Target: DUF1858 domain-containing protein from a Trueperaceae bacterium, possibly one domain of it: MDPLTVGDVAKMKMAQLLRGAPEARAVLQRHGVDPLQRCHSAALNHMTLKQVLGRTCPVDDVEATLADLLELLGG

Starting nanobody binder, numbered sequentially along the chain: QVQLVESGGGLVQAGGSLRLSCAASGFTSPINRMAWYRQAPGKEREWVAAITSTNGSTRYADSVKGRFTISRDNAKNTVYLQMNSLKPEDTAVYYCNVFRIFRGGTAYNYWGQGTQVTVSA

Co-folded model of the target and the binder:
């Protein structure tokens, strides 16, 4: 069985993450992602986490952000 | 055949306690995250609590912090919700949930049938 990776989380859609694991919002906010203020949440619905964290709402450390999300999702 | 079965619901007076259980079966790989949601009449289903299997980390909705405790028996793939200091606004159907992420970033939710919790004034 292959464990989940940071790369798998990076390919998730933002809307899918927030709908399926709402507690992820706090993790994103700790890394500077505010869907209502910084990133225009409507644009995030169809974007992957890679797209959001790397370009649309860039964070200082994309890999650390994804690692925290992976831990929360049980990876 | 994937199955989530909740139990432990019932009628209780305000200030009372209940313990919910959810047994998971039929998953072909380890379950990473289990959660409880609830749905009151006329409202959308809302997340209550979650637990991860890897480190036992727990998270709670603000409305239940300090009153509810989620725990897990990894050997049995069973999650529990200990509900203390119950209030009438906790009245809802409580659902067990597994959120799984697959290779490539797709994800799927698994839901139980729900168990009714009714808290009388």
């Amino acid at each position: 069985m292959d464990p989940l990776t940071v790369g798998d989380v990076a390919k998730m859609k933002m809307a899918q993450l927030l709908r399926g694991a709402p507690e992820a919002r706090a993790v994103l906010q700790r890394h500077g992602v505010d869907p209502l203020q910084r990133c225009h949440s409507a644009a995030l619905n169809h974007m992957t986490l890679k797209q959001v964290l790397g370009r649309t709402c860039p964070v200082d450390d994309v890999e650390a952000t994804l690692a925290d999300l992976l831990e929360l999702l049980g990876g | 055949q994937v199955q989530l079965v909740e139990s432990g619901g019932g009628l209780v007076q305000a200030g009372g306690s209940l313990r919910l259980s959810c047994a998971a079966s039929g998953f072909t790989s380890p379950i990473n995250r289990m959660a409880w949601y609830r749905q009151a009449p006329g409202k959308e289903r809302e997340w209550v609590a979650a637990i991860t299997s890897t480190n036992g980390s727990t998270r709670y909705a603000d409305s239940v912090k300090g009153r509810f405790t989620i725990s897990r028996d990894n050997a049995k793939n069973t999650v529990y919700l200990q509900m203390n200091s119950l209030k009438p606004e906790d009245t809802a159907v409580y659902y067990c949930n597994v959120f799984r992420i697959f290779r490539g970033g797709t994800a799927y939710n698994y839901w139980g049938q729900g168990t009714q919790v009714t808290v009388s004034a």

All structures here are computed, and each gain or loss of binding is a prediction rather than a measurement.

## Mutant 1: R103N

With R103N in CDR3, the binder is predicted to bind better. Arg103 lay against the target's Asp2 and Asp8 without forming a salt bridge. The shorter Asn103 hydrogen-bonds to Asp8 and the backbone of Pro3, so a compact amide seems to fit here better than a long cation. The binder's Arg33 and Thr52 also gain hydrogen bonds to the target backbone, at Gly20 and Leu72 respectively. This becomes the working design.

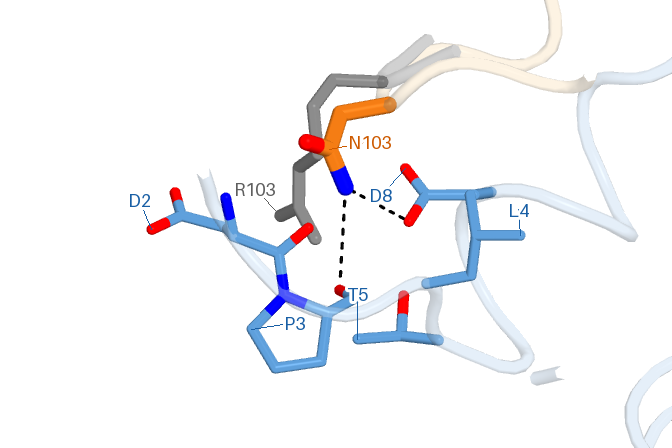
R103N near the target's Asp2, Pro3 and Asp8, with the old side chain gray, the new one orange and target residues blue. Each close-up shows one of several predicted models, with close polar atoms joined by dashes; a bond that most other predictions lack is treated as absent in the text.

## Mutant 2: R33N

Predicted binding is far weaker after R33N in CDR1. Arg33 forms a salt bridge with the target's Glu23, hydrogen-bonds to the Gly20 backbone and rests on Ala21. The mutant cannot be placed reliably on the target, probably because asparagine has neither the charge nor the reach for these contacts. Arg33 stays.

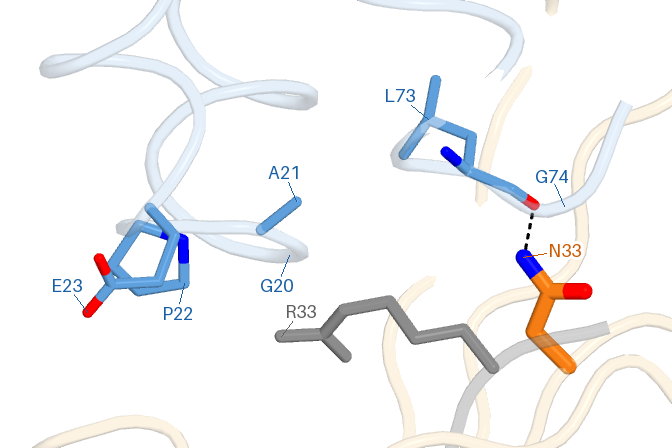
R33N with the target's Gly20, Ala21 and Glu23.

## Mutant 3: F99D+I101V

The CDR3 pair F99D+I101V is predicted to bind much worse. Phe99 covers the target's Met12, Gly20, Ala21 and Leu73, while Ile101 meets Leu4, Met12 and Leu73. No dependable complex emerges for the mutant. Aspartate would bring a charge onto this nonpolar surface and valine would cover less of it, but their effects cannot be separated. Neither is kept.

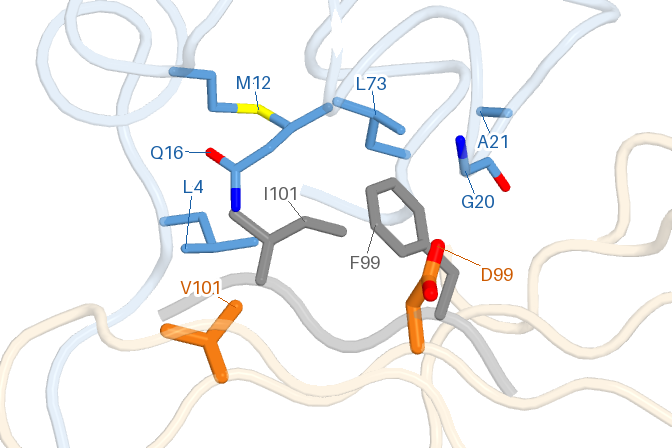
F99D+I101V laid onto the earlier design's pose, near the target's Leu4, Met12 and Leu73.

## Mutant 4: N32F

N32F in CDR1 makes predicted binding stronger. Like the asparagine before it, Phe32 sits against the target's Gly74. The new contacts are in CDR3, where Phe102 meets the target's Met1 and Ala107 meets Gln16. The ring may offer a broader surface or help settle the binder's loops, though its own contacts do not explain the gain. N32F joins the working design.

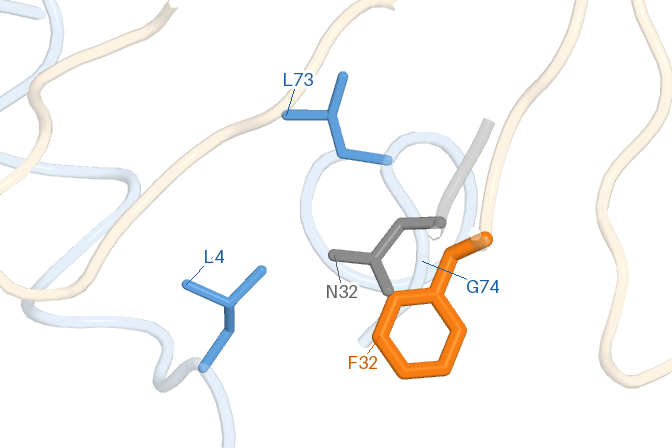
N32F beside the target's Leu4, Leu73 and Gly74.

## Mutant 5: N55Q

The CDR2 change N55Q is predicted to bind worse. Asn55 only grazes the target's Glu71, and the longer Gln55 finds no lasting partner. The binder's Arg33 loses its hydrogen bond to the target's Gly20, which may outweigh the new packing of Arg33 on Leu73 and of Thr52 on Gly74. Asn55 is retained.

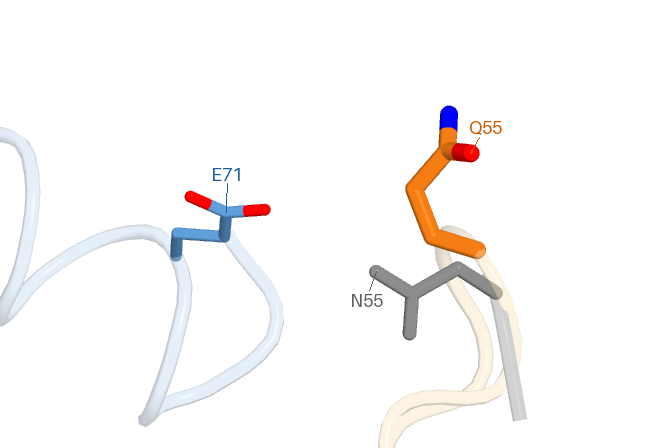
N55Q and the target's Glu71.

## Mutant 6: R33N+F99D

Combining R33N and F99D leaves predicted binding far weaker. The changes remove both the arginine that pairs with the target's Glu23 and the ring that covers Met12 and Leu73, and the binding mode becomes uncertain. R33N was already this damaging alone, so the mutant says little about Asp99. The working design is unchanged.

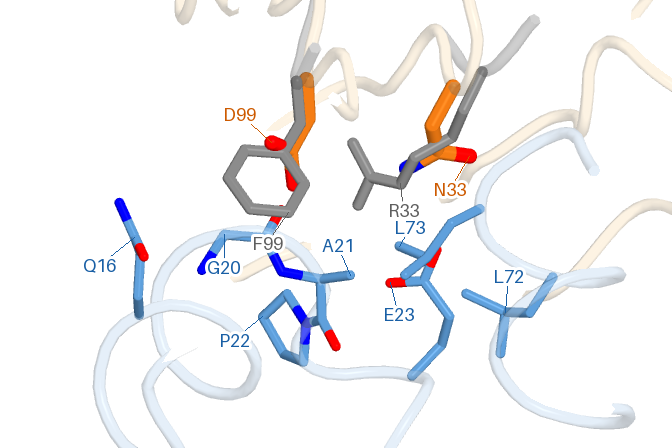
R33N+F99D overlaid on the earlier design's pose, with the target's Gly20, Ala21, Glu23 and Leu73.

## Mutant 7: I101G

With I101G, the binder is predicted to bind far worse. Glycine removes the entire side chain that lay on the target's Leu4, Met12 and Leu73, and no convincing arrangement of the two proteins remains. This single change shows that Ile101 matters, most likely by burying that hydrophobic patch, although glycine may also loosen CDR3. Ile101 stays.

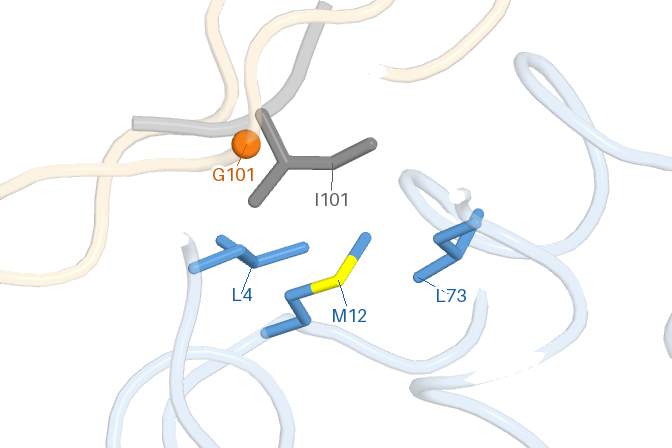
I101G facing the target's Leu4, Met12 and Leu73.

## Mutant 8: T52L

Predicted binding weakens with T52L in CDR2. In the working design, Thr52 makes only slight contact with the target's Glu71 and Leu72. Leu52 rests on Gly74 instead, and the binder's Phe102 loses its packing on Met1. The bulkier side chain may nudge the binder out of place near the target's C-terminus. The change is dropped.

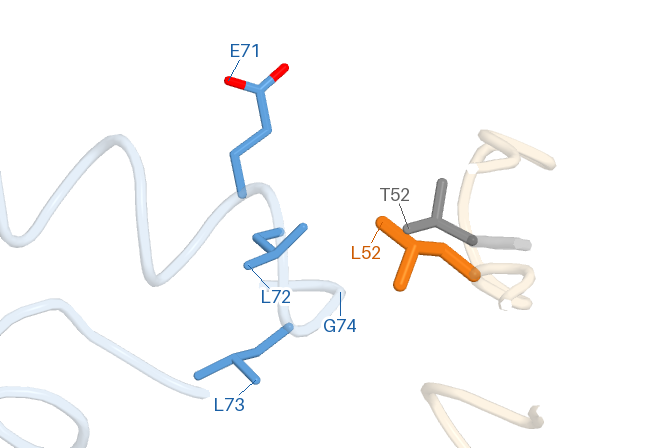
T52L beside the target's Glu71, Leu72 and Gly74.

## Mutant 9: R33I

R33I is predicted to bind much worse. Isoleucine could in principle lie against the target's Ala21, but it cannot pair with Glu23 or donate a side-chain hydrogen bond to Gly20, and the modelled complex is unreliable. With both a polar and a hydrophobic replacement faring badly, the length and charge of Arg33 look important. It remains in place.

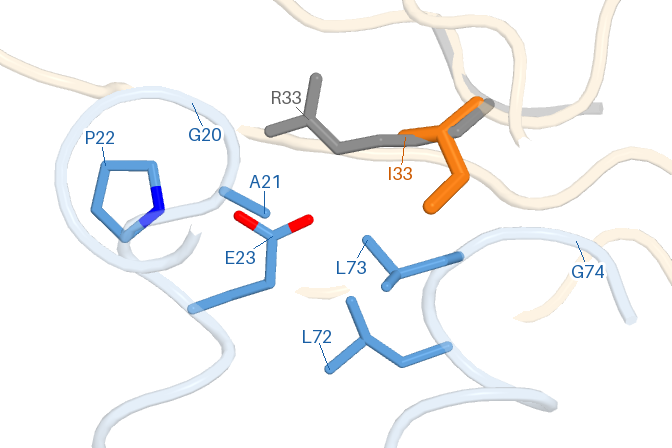
R33I laid onto the earlier design's pose, near the target's Gly20, Ala21 and Glu23.

## Mutant 10: F102A

F102A in CDR3 leaves predicted binding about the same. Phe102 leans on the target's Met1, whereas Ala102 just brushes Met1, Leu4 and Asp8. The binder's Arg59 also comes near the target's similarly charged Arg30. Unlike its neighbor Ile101, the ring seems dispensable, perhaps because a chain end makes a loose partner. With nothing gained, Phe102 is kept.

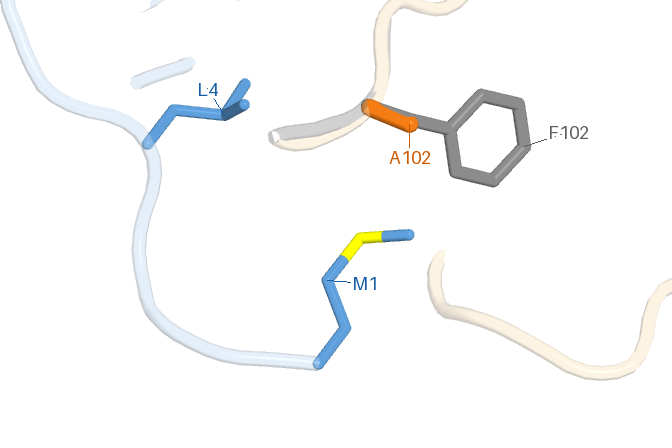
F102A with the target's Met1 and Leu4.

## Mutant 11: I101T+G105V

Predicted binding is much weaker for I101T+G105V, both in CDR3. Threonine puts a smaller, polar group where Ile101 met the target's Leu4, Met12 and Leu73. Valine adds bulk where Gly105 skimmed Asp8, Lys11, Met12 and Gln16. The mutant has no trustworthy placement, and either lost hydrophobic contact or crowding could be responsible. Both changes are discarded.

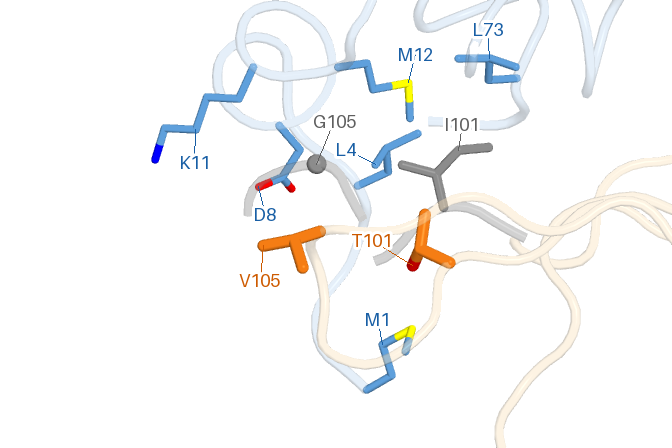
I101T+G105V near the target's Leu4, Asp8, Lys11, Met12 and Leu73.

## Mutant 12: N97G+G105T

The mutant carrying N97G+G105T is predicted to bind far worse. Asn97, at the base of CDR3, has only marginal contact with the target's Gly20, and Gly105 is similarly light on the surface around Asp8 and Met12. Even so, the complex is no longer well defined. The loop may need glycine's small size or backbone freedom at 105, or support from Asn97, but neither change is isolated. The working design stands.

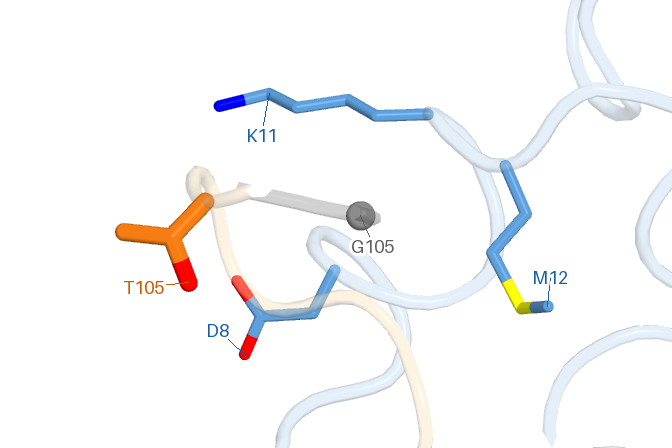
G105T overlaid on the earlier design's pose, with the target's Asp8, Lys11 and Met12.

## Mutant 13: S53M+N109Q

Together, S53M in CDR2 and N109Q in CDR3 give stronger predicted binding. Neither serine nor methionine at 53 holds a contact with the target, while the longer Gln109 settles against Gly20, which Asn109 hardly reached. In CDR2, Thr54 gains a hydrogen bond to the target's Gly74 backbone and Arg59 a salt bridge with Glu23. The binder's Ala107 loses its packing on Gln16. The gain could come from direct contact, a reseated CDR2 or both, so the credit belongs to the pair. Both enter the working design.

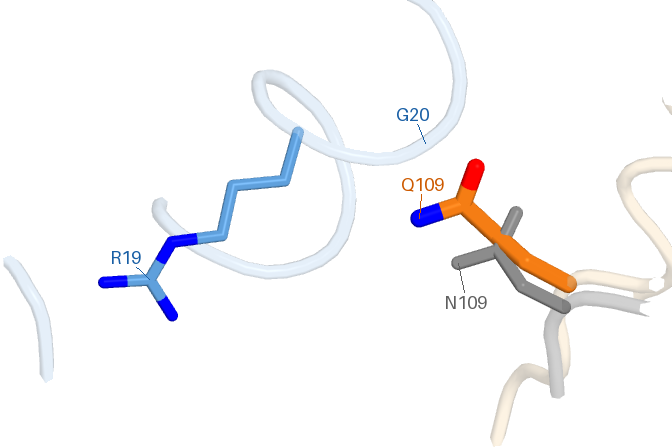
N109Q beside the target's Arg19 and Gly20.

## Mutant 14: S29F

S29F in CDR1 makes little difference to predicted binding. Serine and phenylalanine alike only graze the target's Met1. Elsewhere, the binder's Ile101 gains contact with Val9 and Ala107 with Gln16, while Thr54 stops packing on Gly74 and Arg59 loses its salt bridge and nears the target's Arg30. These shifts may cancel out. Ser29 stays.

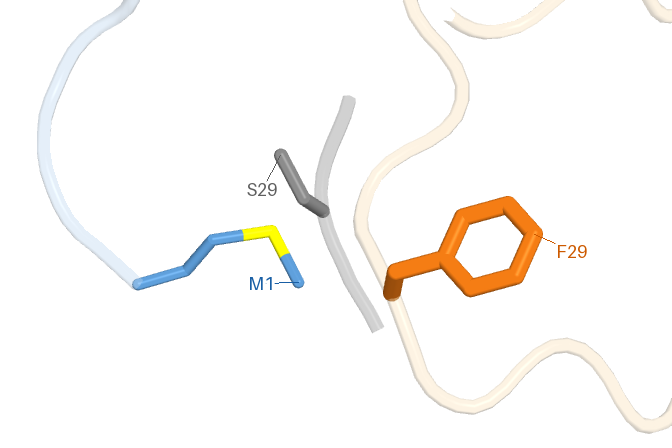
S29F and the target's Met1.

## Mutant 15: A50K+F102Y

A50K in CDR2 with F102Y is predicted to bind much worse. Ala50 sits just within reach of the target's Glu23, yet Lys50 makes no salt bridge and only brushes Glu23 and Leu72. Tyr102 leaves Met1 for faint contact with Leu4 and Asp8. The binder's Thr52 and Thr54 lose their hydrogen bonds to the target's Leu72 and Gly74, although Ala107 gains a backbone hydrogen bond to Gln16. Since position 102 tolerated alanine, crowding of CDR2 by lysine is the likelier cause, though unproven. Neither change is kept.

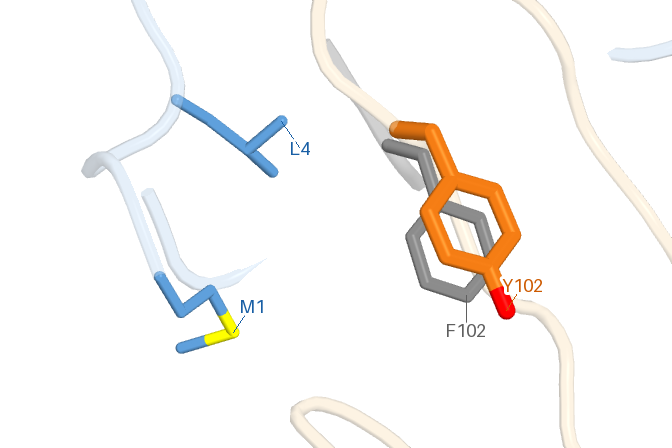
F102Y near the target's Met1 and Leu4.

## Mutant 16: T52P+T106P

Predicted binding holds roughly steady with T52P+T106P. Thr52 packs against the target's Leu72 and hydrogen-bonds to its backbone, whereas Pro52 lightly touches Glu71, Leu72 and Gly74. Position 106 in CDR3 has no lasting target contact either way. The binder's Arg33 gains packing on Leu73 and Ala50 on Glu23, while Arg59 loses its salt bridge and approaches the target's Arg30. Set beside T52L, this suggests that compactness at 52 matters more than the hydroxyl. Both threonines remain.

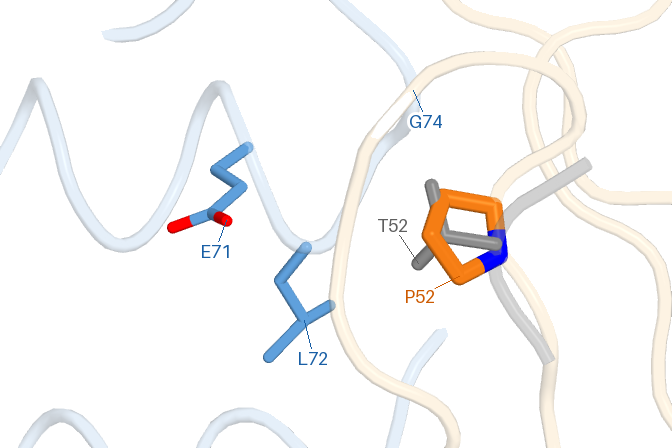
T52P with the target's Glu71, Leu72 and Gly74.

## Mutant 17: R59K+F102Y

The pair R59K+F102Y is predicted to bind about as well as the working design. Lys59 in CDR2 lies against the target's Glu23 and Leu72 without the salt bridge that Arg59 made, and the binder's Ala50 also packs on Glu23. Tyr102 again trades Met1 for slight contact with Leu4 and Asp8. The bridge from 59 therefore seems optional, and the tolerance of tyrosine here points further toward A50K in mutant 15. The pair is not adopted.

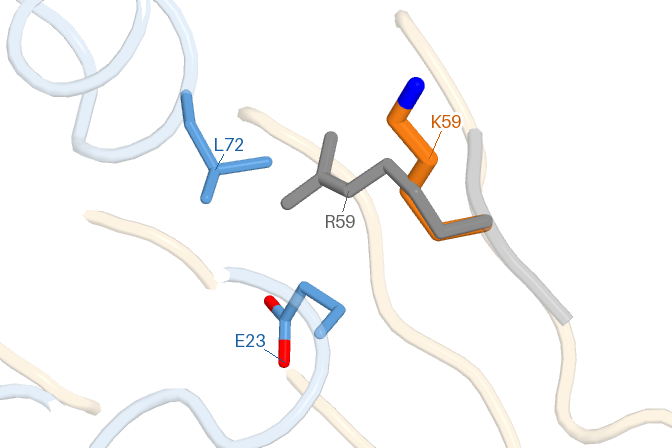
R59K beside the target's Glu23 and Leu72.

## Mutant 18: T106P

On its own, T106P leaves predicted binding essentially unchanged. Neither threonine nor proline engages the target steadily, and the loop appears to accommodate the more rigid residue. Thr106 is retained.

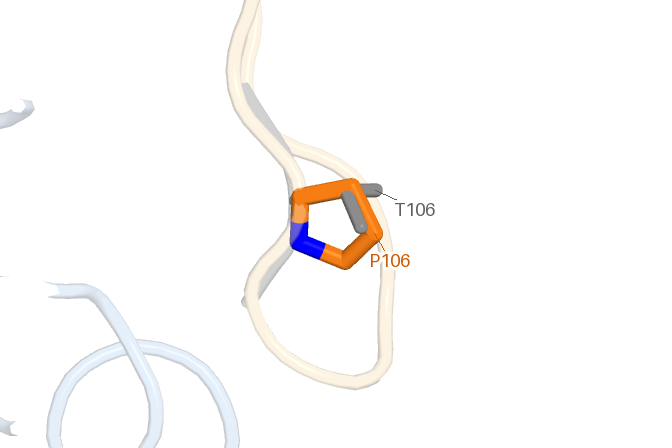
T106P, with no target residue close enough to be drawn.

## Final design

The best design overall is mutant 13, which carries N32F+S53M+R103N+N109Q. It is predicted to bind far better than the starting nanobody, and its interface is modelled with confidence.

Final sequence: QVQLVESGGGLVQAGGSLRLSCAASGFTSPIFRMAWYRQAPGKEREWVAAITMTNGSTRYADSVKGRFTISRDNAKNTVYLQMNSLKPEDTAVYYCNVFRIFNGGTAYQYWGQGTQVTVSA

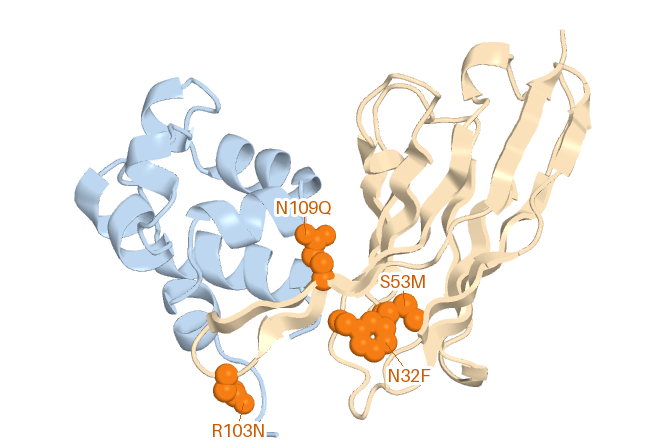
The whole final complex, with the target pale blue, the binder pale orange and the side chains that differ from the start as orange spheres.

## What the target favors

The predictions favor a long, positive side chain at binder position 33, where arginine reaches the target's Glu23 and the Gly20 backbone, and a sizeable hydrophobic one at 101, where isoleucine covers Leu4, Met12 and Leu73. Phe99 shares that nonpolar surface and looks worth keeping, though it was never changed alone. The framework residues Tyr37 and Trp47, both untested, rest on the target's Pro22.

Around this core, the modelled gains come from asparagine at 103, which hydrogen-bonds to the target's Asp8 and N-terminal backbone, from phenylalanine at 32, and from Met53 with Gln109 as a pair. In CDR2, Thr52 and Thr54 hydrogen-bond to the target's C-terminal backbone, and a compact residue seems to suit 52. Binder positions 29, 59, 102 and 106 tolerate the replacements tried.

The predictions argue against replacing Arg33, stripping the side chain from 101, or introducing leucine at 52 or glutamine at 55. Aspartate at 99, valine or threonine at 101, lysine at 50, glycine at 97 and branched residues at 105 also call for caution, although each appears only alongside another change.